User: What surface does this 75-residue minibinder cover on its target, a rhodanese-like domain-containing protein from Alphaproteobacteria?

Target: MHATALASHILRTLMLAVMLAFSAHAQAQEPRSMDALDAHTRSEAGNLVLVDIRTPEEWRRTGIGQAAHPLSMLDRDFLARLDAILEGDRTRPLALICASGVRSALVARALPGYGFTHVYDVSEGMTGSRAGPGWVARKLPVRQP

Starting binder: MSRSLMDELRDLAYEIERSGDPEFAAEMLEEFKRARRRARAAARAGGPEAGRREIMEALRRLAERARQHRQQQQQ

Structure prediction before any mutation:
């Protein structure tokens, strides 16, 4: 009984230490940027999971990228639902897109701390930024979610 | 109870979007990038918990600035 409880405590402690070290290391990495054309091309080919983190109102206004998954960052279950979209594989290539790149930049930089190891930021967004004209202005395909 | 990194990011994003001010939004993003650099340095010097404390404190401060910015817009 005591040996089993000690082993469980040691394992839990070791797992916490590994998670903390991984989290700090992941936070040191800057996410890679991707333009909207690349995000469209790769998500259509099945080589990239594209997630639109805007609000449902914003999705209705513009549509979302053709192969994109709608998941608002304001959703309290965001991480669990993101994990489900990735089918439990947090190493899959993942790109985030929002309106003008600010929200996606914030989230893309936080996700490595949660074990998402291959994250891109579509910095020009759906509606444009200094990084580029955006999905809509590039006339890339949209759908209603 | 305790707030997660995602909780703090939601607060910041919400306030930035409500401001409707793209120059303010760009400023907040640049401040967040600087805070991440400070958190990285803190983690190297004092371990992963020091880095986490730095980024969490920075996010709370940025969200407060965003709330104050919105209040000034309402005057």
């Amino acid at each position: 009984m005591h040996a089993t409880a000690l082993a469980s405590h040691i394992l839990r402690t070791l797992m916490l230490a590994v998670m903390l070290a991984f989290s700090a290391h992941a936070q040191a990495q800057e996410p890679r940027s991707m333009d909207a054309l690349d995000a469209h091309t790769r998500s259509e080919a099945g080589n990239l999971v594209l997630v639109d983190i805007r609000t449902p109102e914003e999705w209705r206004r513009t549509g979302i990228g053709q192969a994109a998954h709608p998941l608002s960052m304001l959703d309290r279950d965001f991480l669990a639902r993101l994990d489900a979209i990735l089918e439990g594989d947090r190493t899959r290539p993942l790109a985030l897109i929002c309106a003008s790149g600010v929200r996606s930049a914030l989230v893309a930089r936080a996700l490595p701390g949660y074990g998402f190891t291959h994250v891109y930021d579509v910095s020009e967004g759906m509606t444009g930024s200094r990084a580029g004209p955006g999905w809509v202005a590039r006339k890339l395909p949209v759908r209603q979610p | 109870m305790s707030r997660s990194l995602m909780d703090e990011l939601r607060d910041l994003a919400y306030e930035i979007e409500r401001s409707g001010d793209p120059e303010f939004a760009a400023e907040m993003l640049e401040e967040f990038k600087r805070a991440r650099r400070r958190a990285r340095a803190a983690a190297r010097a004092g371990g992963p918990e020091a880095g986490r404390r730095e980024i969490m404190e920075a996010l709370r401060r940025l969200a407060e600035r965003a709330r104050q910015h919105r209040q000034q817009q309402q005057q």

Advisor: It covers a largely hydrophobic patch formed by the target helix carrying V102, L106, A110 and Y114 and the stretch from M73 to L79. Target R103 and R109 add positive charge. The binder meets this surface with its first two helices. All structures and mutation effects here come from computation, with no experimental measurement. Each mutant is compared with the baseline, meaning the best design so far.

User: Is the M6E mutant a stronger or weaker binder than the starting design?

Advisor: Far weaker, by prediction. Binder M6, in helix 1, rests against target F78, L79 and Y114, and its backbone hydrogen-bonds to Y114. With glutamate, no reliable binding arrangement emerges, probably because burying a charge among these hydrophobic side chains is costly.

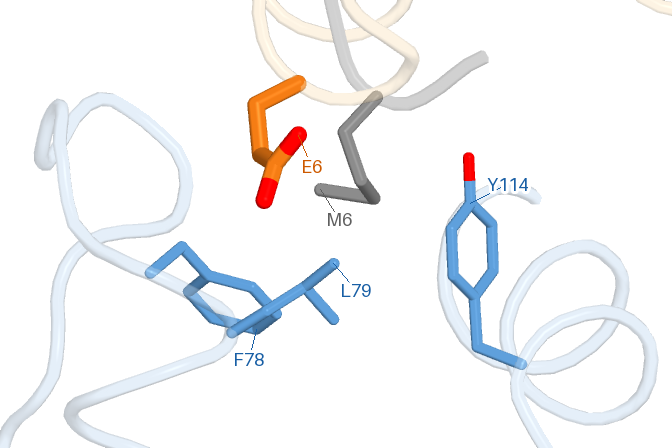
M6E beside target F78, L79 and Y114, with the old side chain gray, the new one orange and target residues blue. Here and below, any dashes link polar atoms that lie close in one sampled model; the text follows the consensus of the predictions, so the two can differ.

User: Is binding gained or reduced with R40K?

Advisor: Neither; predicted binding is about unchanged, so the baseline stays. Binder R40, in helix 2, touches target A28, while lysine keeps the charge but finds no lasting partner. That contact seems to contribute little.

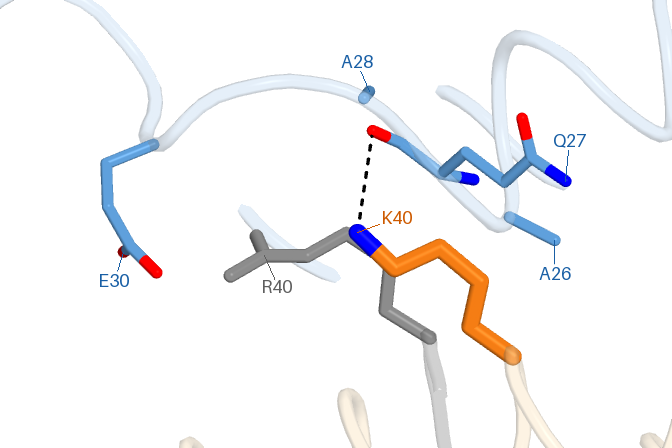
R40K with target A26, Q27, A28 and E30.

User: Is binding to the target worse or better with L12Y?

Advisor: Much worse in the prediction. Binder L12, in helix 1, lies against target L106, and the tyrosine mutant cannot be placed on the target with confidence. A bulky ring with a polar tip may not fit where the two leucines meet.

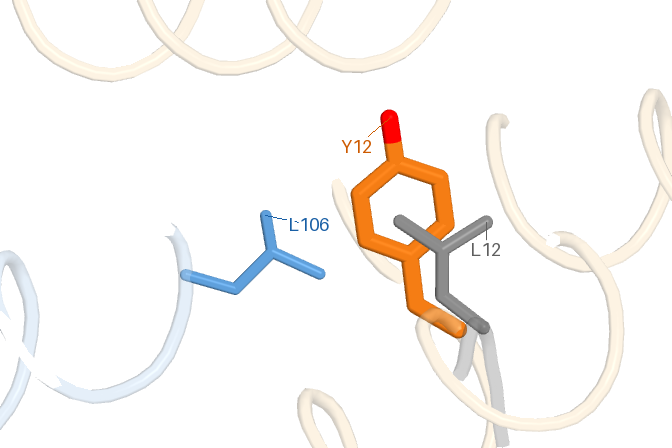
L12Y beside target L106.

User: Identify the impact of I16F on binding strength.

Advisor: Computed binding strength decreases. Binder I16, in helix 1, contacts target V102. Phenylalanine keeps that contact and reaches target L106, while binder L29 also meets V102. Extra contacts need not mean a better fit, and the ring may sit less comfortably than isoleucine.

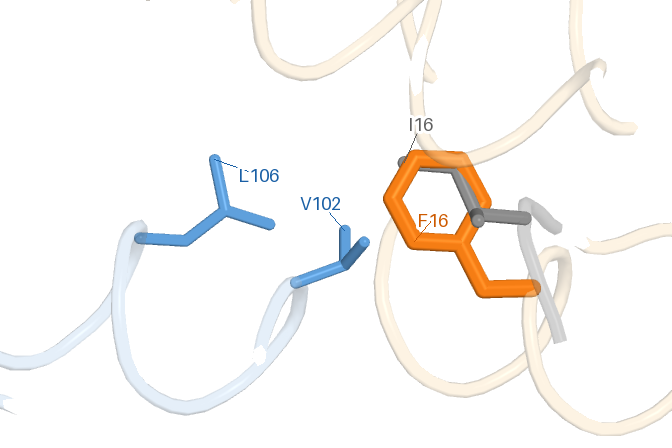
I16F with target V102 and L106.

User: Is the I16H mutant stronger or weaker than the baseline?

Advisor: It is predicted to be far weaker. Isoleucine covers target V102, whereas histidine leaves the binder without a convincing docked position. Its polar ring is probably a poor partner for valine's methyl groups.

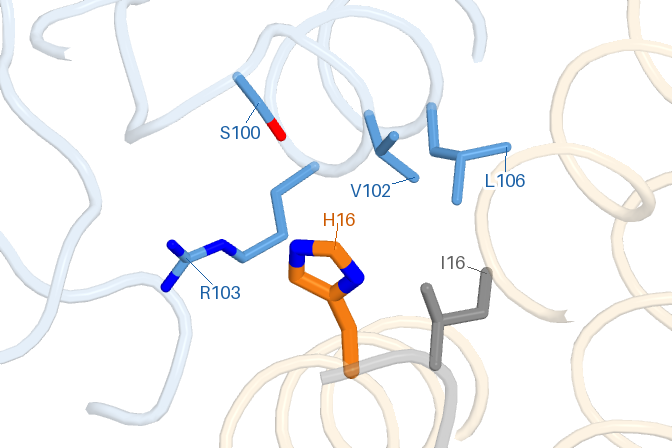
I16H among target S100, V102, R103 and L106.

User: Is binding gained or reduced with M6L?

Advisor: Reduced, as modelled. Leucine retains the contacts with target F78 and L79 and the backbone hydrogen bond to Y114, but neither it nor binder L5 now nestles against that tyrosine. Methionine's longer, flexible chain may span this patch better than a branched one.

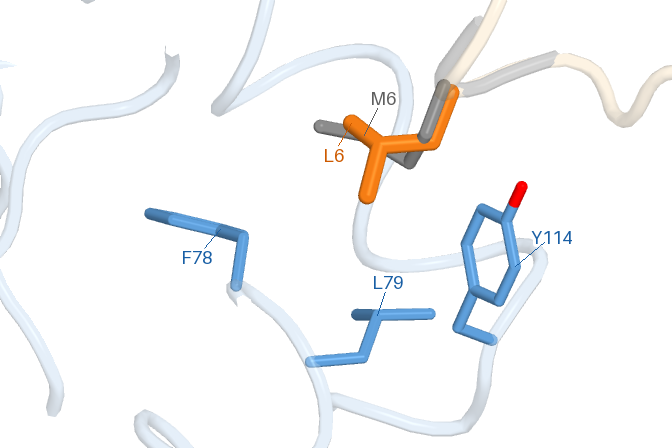
M6L with target F78, L79 and Y114.

User: Is binding worse or better with A13P?

Advisor: Predicted binding is far worse. Binder A13 sits against target M73 and R103, and the proline mutant yields no dependable complex. Proline lacks the backbone NH needed for helical hydrogen bonding, so it likely distorts helix 1 at the interface.

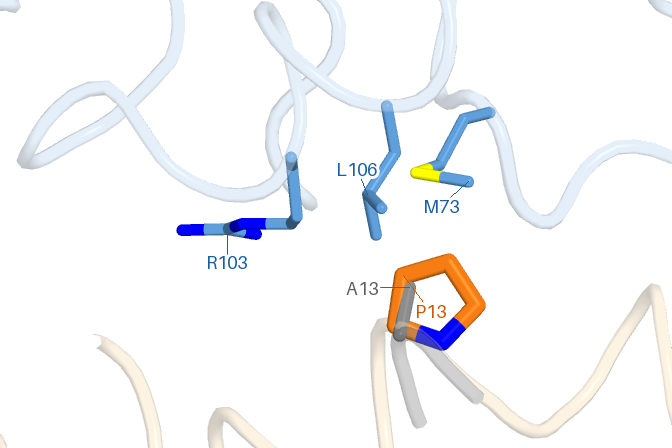
A13P overlaid on the baseline's pose, with target M73, R103 and L106.

User: What does L12R do to binding strength?

Advisor: It lowers the expected strength. Arginine gives up leucine's contact with target L106. Binder R10 also loses its hydrogen bond to the target M73 backbone, and binder K33 no longer leans on target R109. New links from binder Y14 to target R103 and binder E17 to target S100 apparently cannot compensate. Together with L12Y, this suggests that position 12 needs a moderately sized aliphatic group.

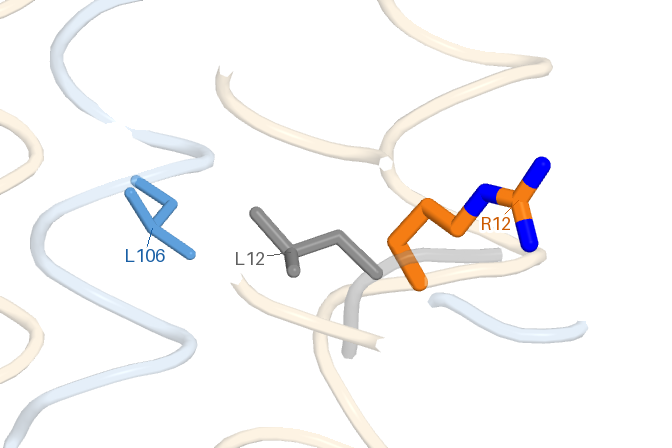
L12R beside target L106.

User: Is the A13W mutant a stronger or weaker binder than the baseline?

Advisor: Much weaker, according to the prediction. Alanine tucks its methyl group against target M73 and R103, but with tryptophan the binder's placement becomes uncertain. There is probably too little room for so large a ring.

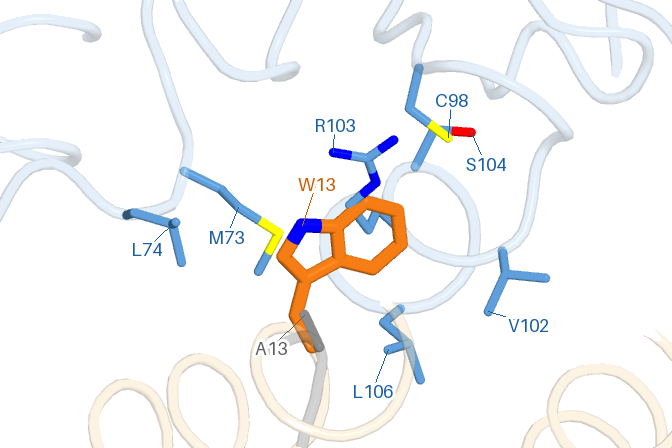
A13W overlaid on the baseline's pose, with target residues including M73, L74, V102 and R103.

User: Is binding gained or reduced with E49M?

Advisor: Neither; computed binding is about the same, and the mutation is not kept. Binder E49, in helix 3, has no stable target contact. Methionine reaches target L20, outside the main site, to no evident benefit.

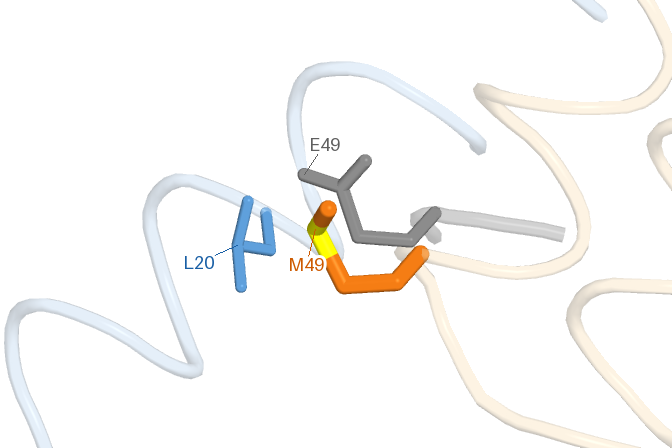
E49M with target L20.

User: Is binding worse or better with R40Q?

Advisor: Better, by prediction, and this mutant becomes the baseline. Glutamine only grazes target A28, where arginine rests against it, so the contacts do not explain the gain. Since lysine makes no difference here, shedding positive charge may be what helps against this arginine-bearing surface.

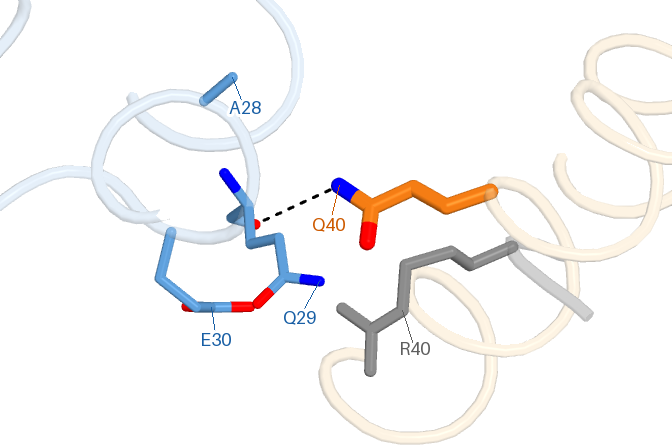
R40Q with target A28, Q29 and E30.

User: Identify the impact of E17D on this baseline.

Advisor: Modelled binding strength decreases. Binder E17, in helix 1, lies along target V102 and R103 and forms a salt bridge with R103. Aspartate keeps the bridge but loses the packing, and its charge sits near target E58. Binder Y14 and A25 pick up contacts with target L74 and V102 respectively, yet glutamate's extra reach seems to matter more.

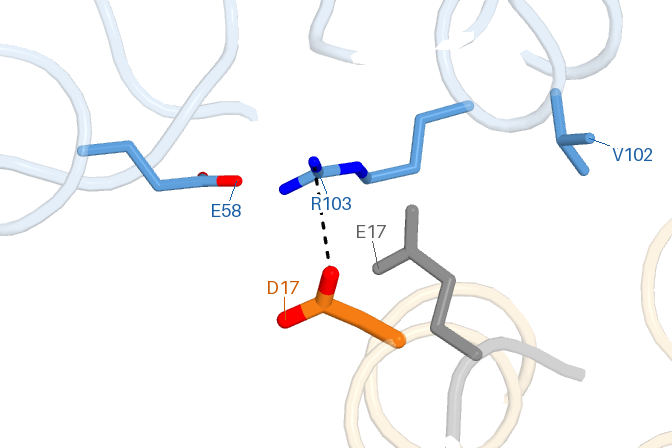
E17D with target E58, V102 and R103.

User: Is the I16V mutant stronger or weaker than the baseline?

Advisor: Far weaker in the prediction. Valine is just one carbon smaller, but it scarcely reaches target V102, which isoleucine covers. With phenylalanine and histidine also falling short, this position appears to demand both hydrophobicity and a closely matched shape.

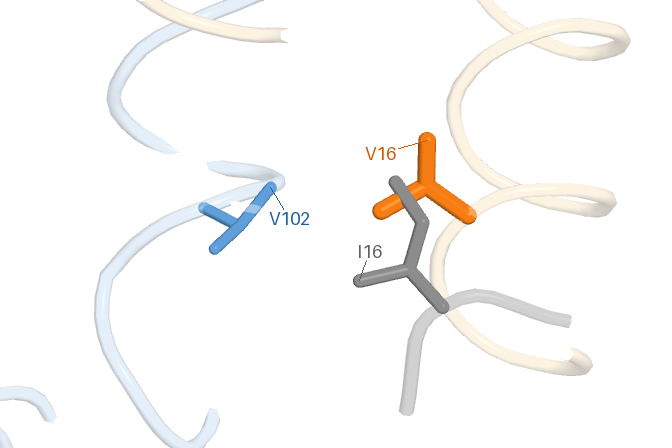
I16V beside target V102.

User: Is binding gained or reduced with K33R?

Advisor: Gained, as computed, so K33R joins R40Q in the baseline. At this helix 2 position, both lysine and arginine lie against target R109 despite the like charge, but binder R36 no longer holds its charge close to R109. Reduced repulsion there may help, as may the ability of arginines to stack their flat ends.

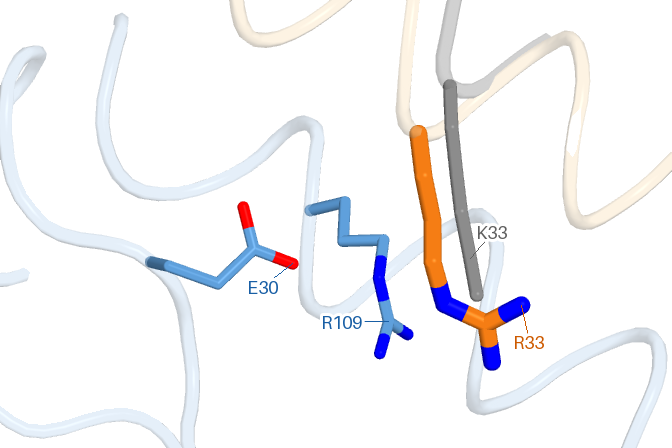
K33R with target E30 and R109.

User: Is binding worse or better with F32Y?

Advisor: Predicted binding is better, and F32Y is carried forward too. The ring, in helix 2, still contacts target L106 and R109, and tyrosine adds a hydrogen bond to the L106 backbone, a plausible source of the gain. Nearby, binder R36 takes over from binder L5 and L9 in touching target A110, and gives up a hydrogen bond to the target Q29 backbone.

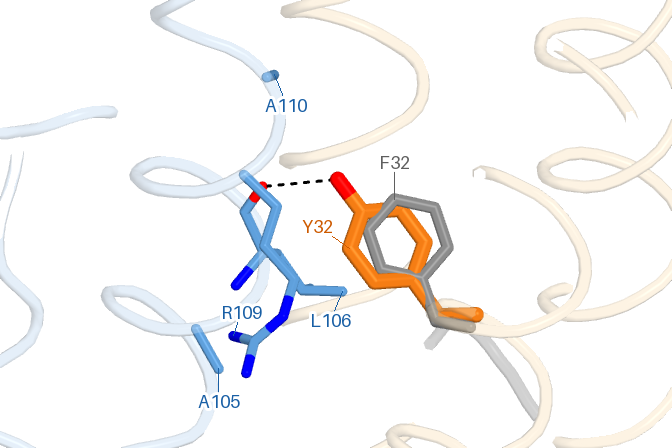
F32Y with target A105, L106, R109 and A110.

User: How does M6E affect binding strength on the updated baseline?

Advisor: Expected binding strength drops sharply. Binder M6 still sits against target F78 and L79, and glutamate again leaves no trustworthy pose. The changes in helix 2 apparently cannot offset a charge in this hydrophobic patch.

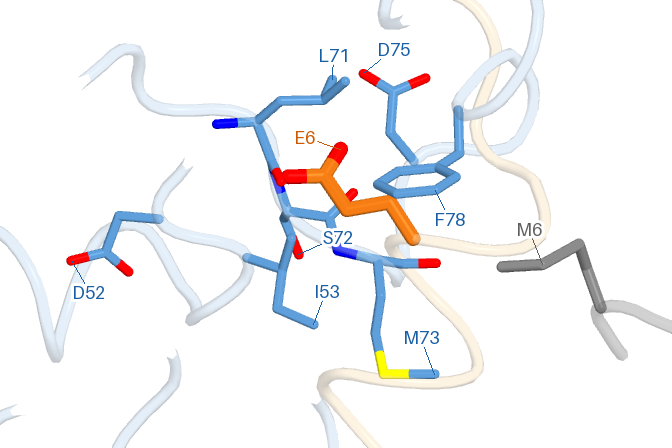
M6E overlaid on the baseline's pose, with target residues including M73, D75 and F78.

User: Is the E54F mutant stronger or weaker than the baseline?

Advisor: Neither; it is predicted to be about on par and is not adopted. Neither side chain at this helix 3 position engages the target consistently. Binder L29 gains a contact with target V102, without a clear effect.

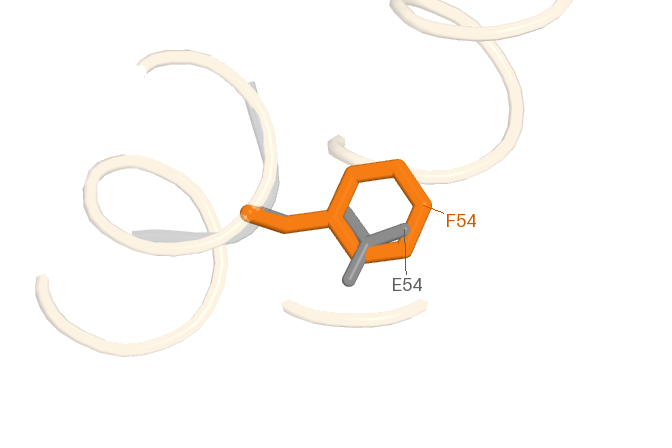
E54F, with no target residue close enough to be drawn.

User: Is binding gained or reduced with R52H?

Advisor: Neither; modelled binding is essentially unchanged, and the baseline stands. Binder position 52 is also in helix 3, and neither arginine nor histidine holds a target contact, which probably explains the tolerance.

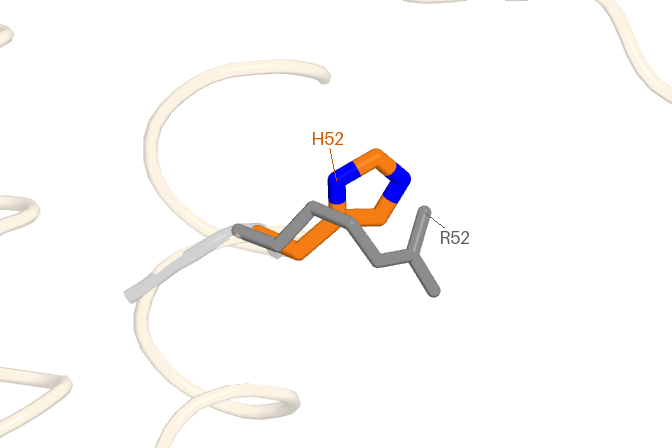
R52H, with no target residue near enough to show.

User: Is binding worse or better with L5I?

Advisor: Neither; the prediction is about level, so leucine stays. Binder L5, near the start of helix 1, rests on target Y114, while isoleucine merely brushes it. Close packing here seems dispensable.

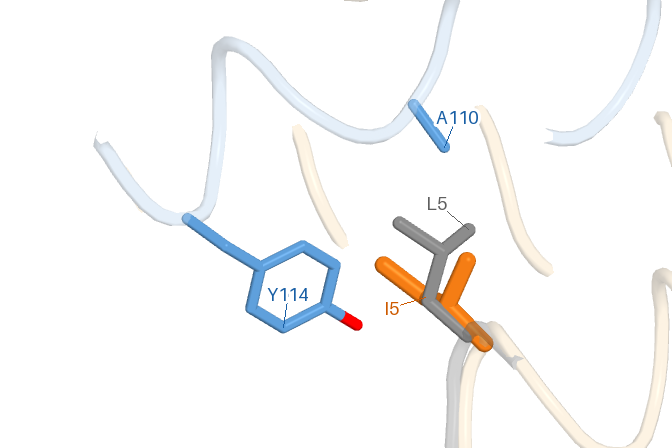
L5I with target A110 and Y114.

User: Which design comes out best overall?

Advisor: The one combining F32Y, K33R and R40Q, all in helix 2, which is predicted to bind far better than the starting design.

Final binder: MSRSLMDELRDLAYEIERSGDPEFAAEMLEEYRRARRRAQAAARAGGPEAGRREIMEALRRLAERARQHRQQQQQ

Its interface is modelled with confidence. Binder R33 forms a salt bridge with target E30 in this complex, and binder R36 hydrogen-bonds to the backbone of target R109.

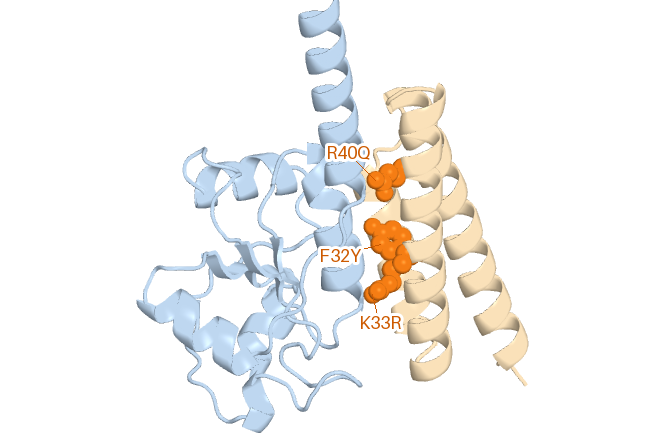
The final complex, with the target pale blue, the binder pale orange and the side chains changed by F32Y, K33R and R40Q as orange spheres.

User: What does this target want from a binder?

Advisor: The predictions favor closely fitted hydrophobic side chains on helix 1: methionine at 6 against target F78 and L79, leucine at 12 against target L106, and isoleucine at 16 against target V102. They prefer a small, helix-friendly alanine at 13, and glutamate over aspartate at 17 to pair with target R103. Binder R10 hydrogen-bonds to the target backbone at M73 and D75, though no mutant tests it directly.

On helix 2, they favor tyrosine at 32 for packing plus a hydrogen bond to the target backbone, arginine at 33 beside target E30 and R109, and neutral glutamine at 40. The mutations tried in helix 3 and at binder position 5 make little difference.

The predictions argue against negative charge or leucine's branching at 6, tyrosine or arginine at 12, proline or great bulk at 13, and a smaller, aromatic or polar side chain at 16.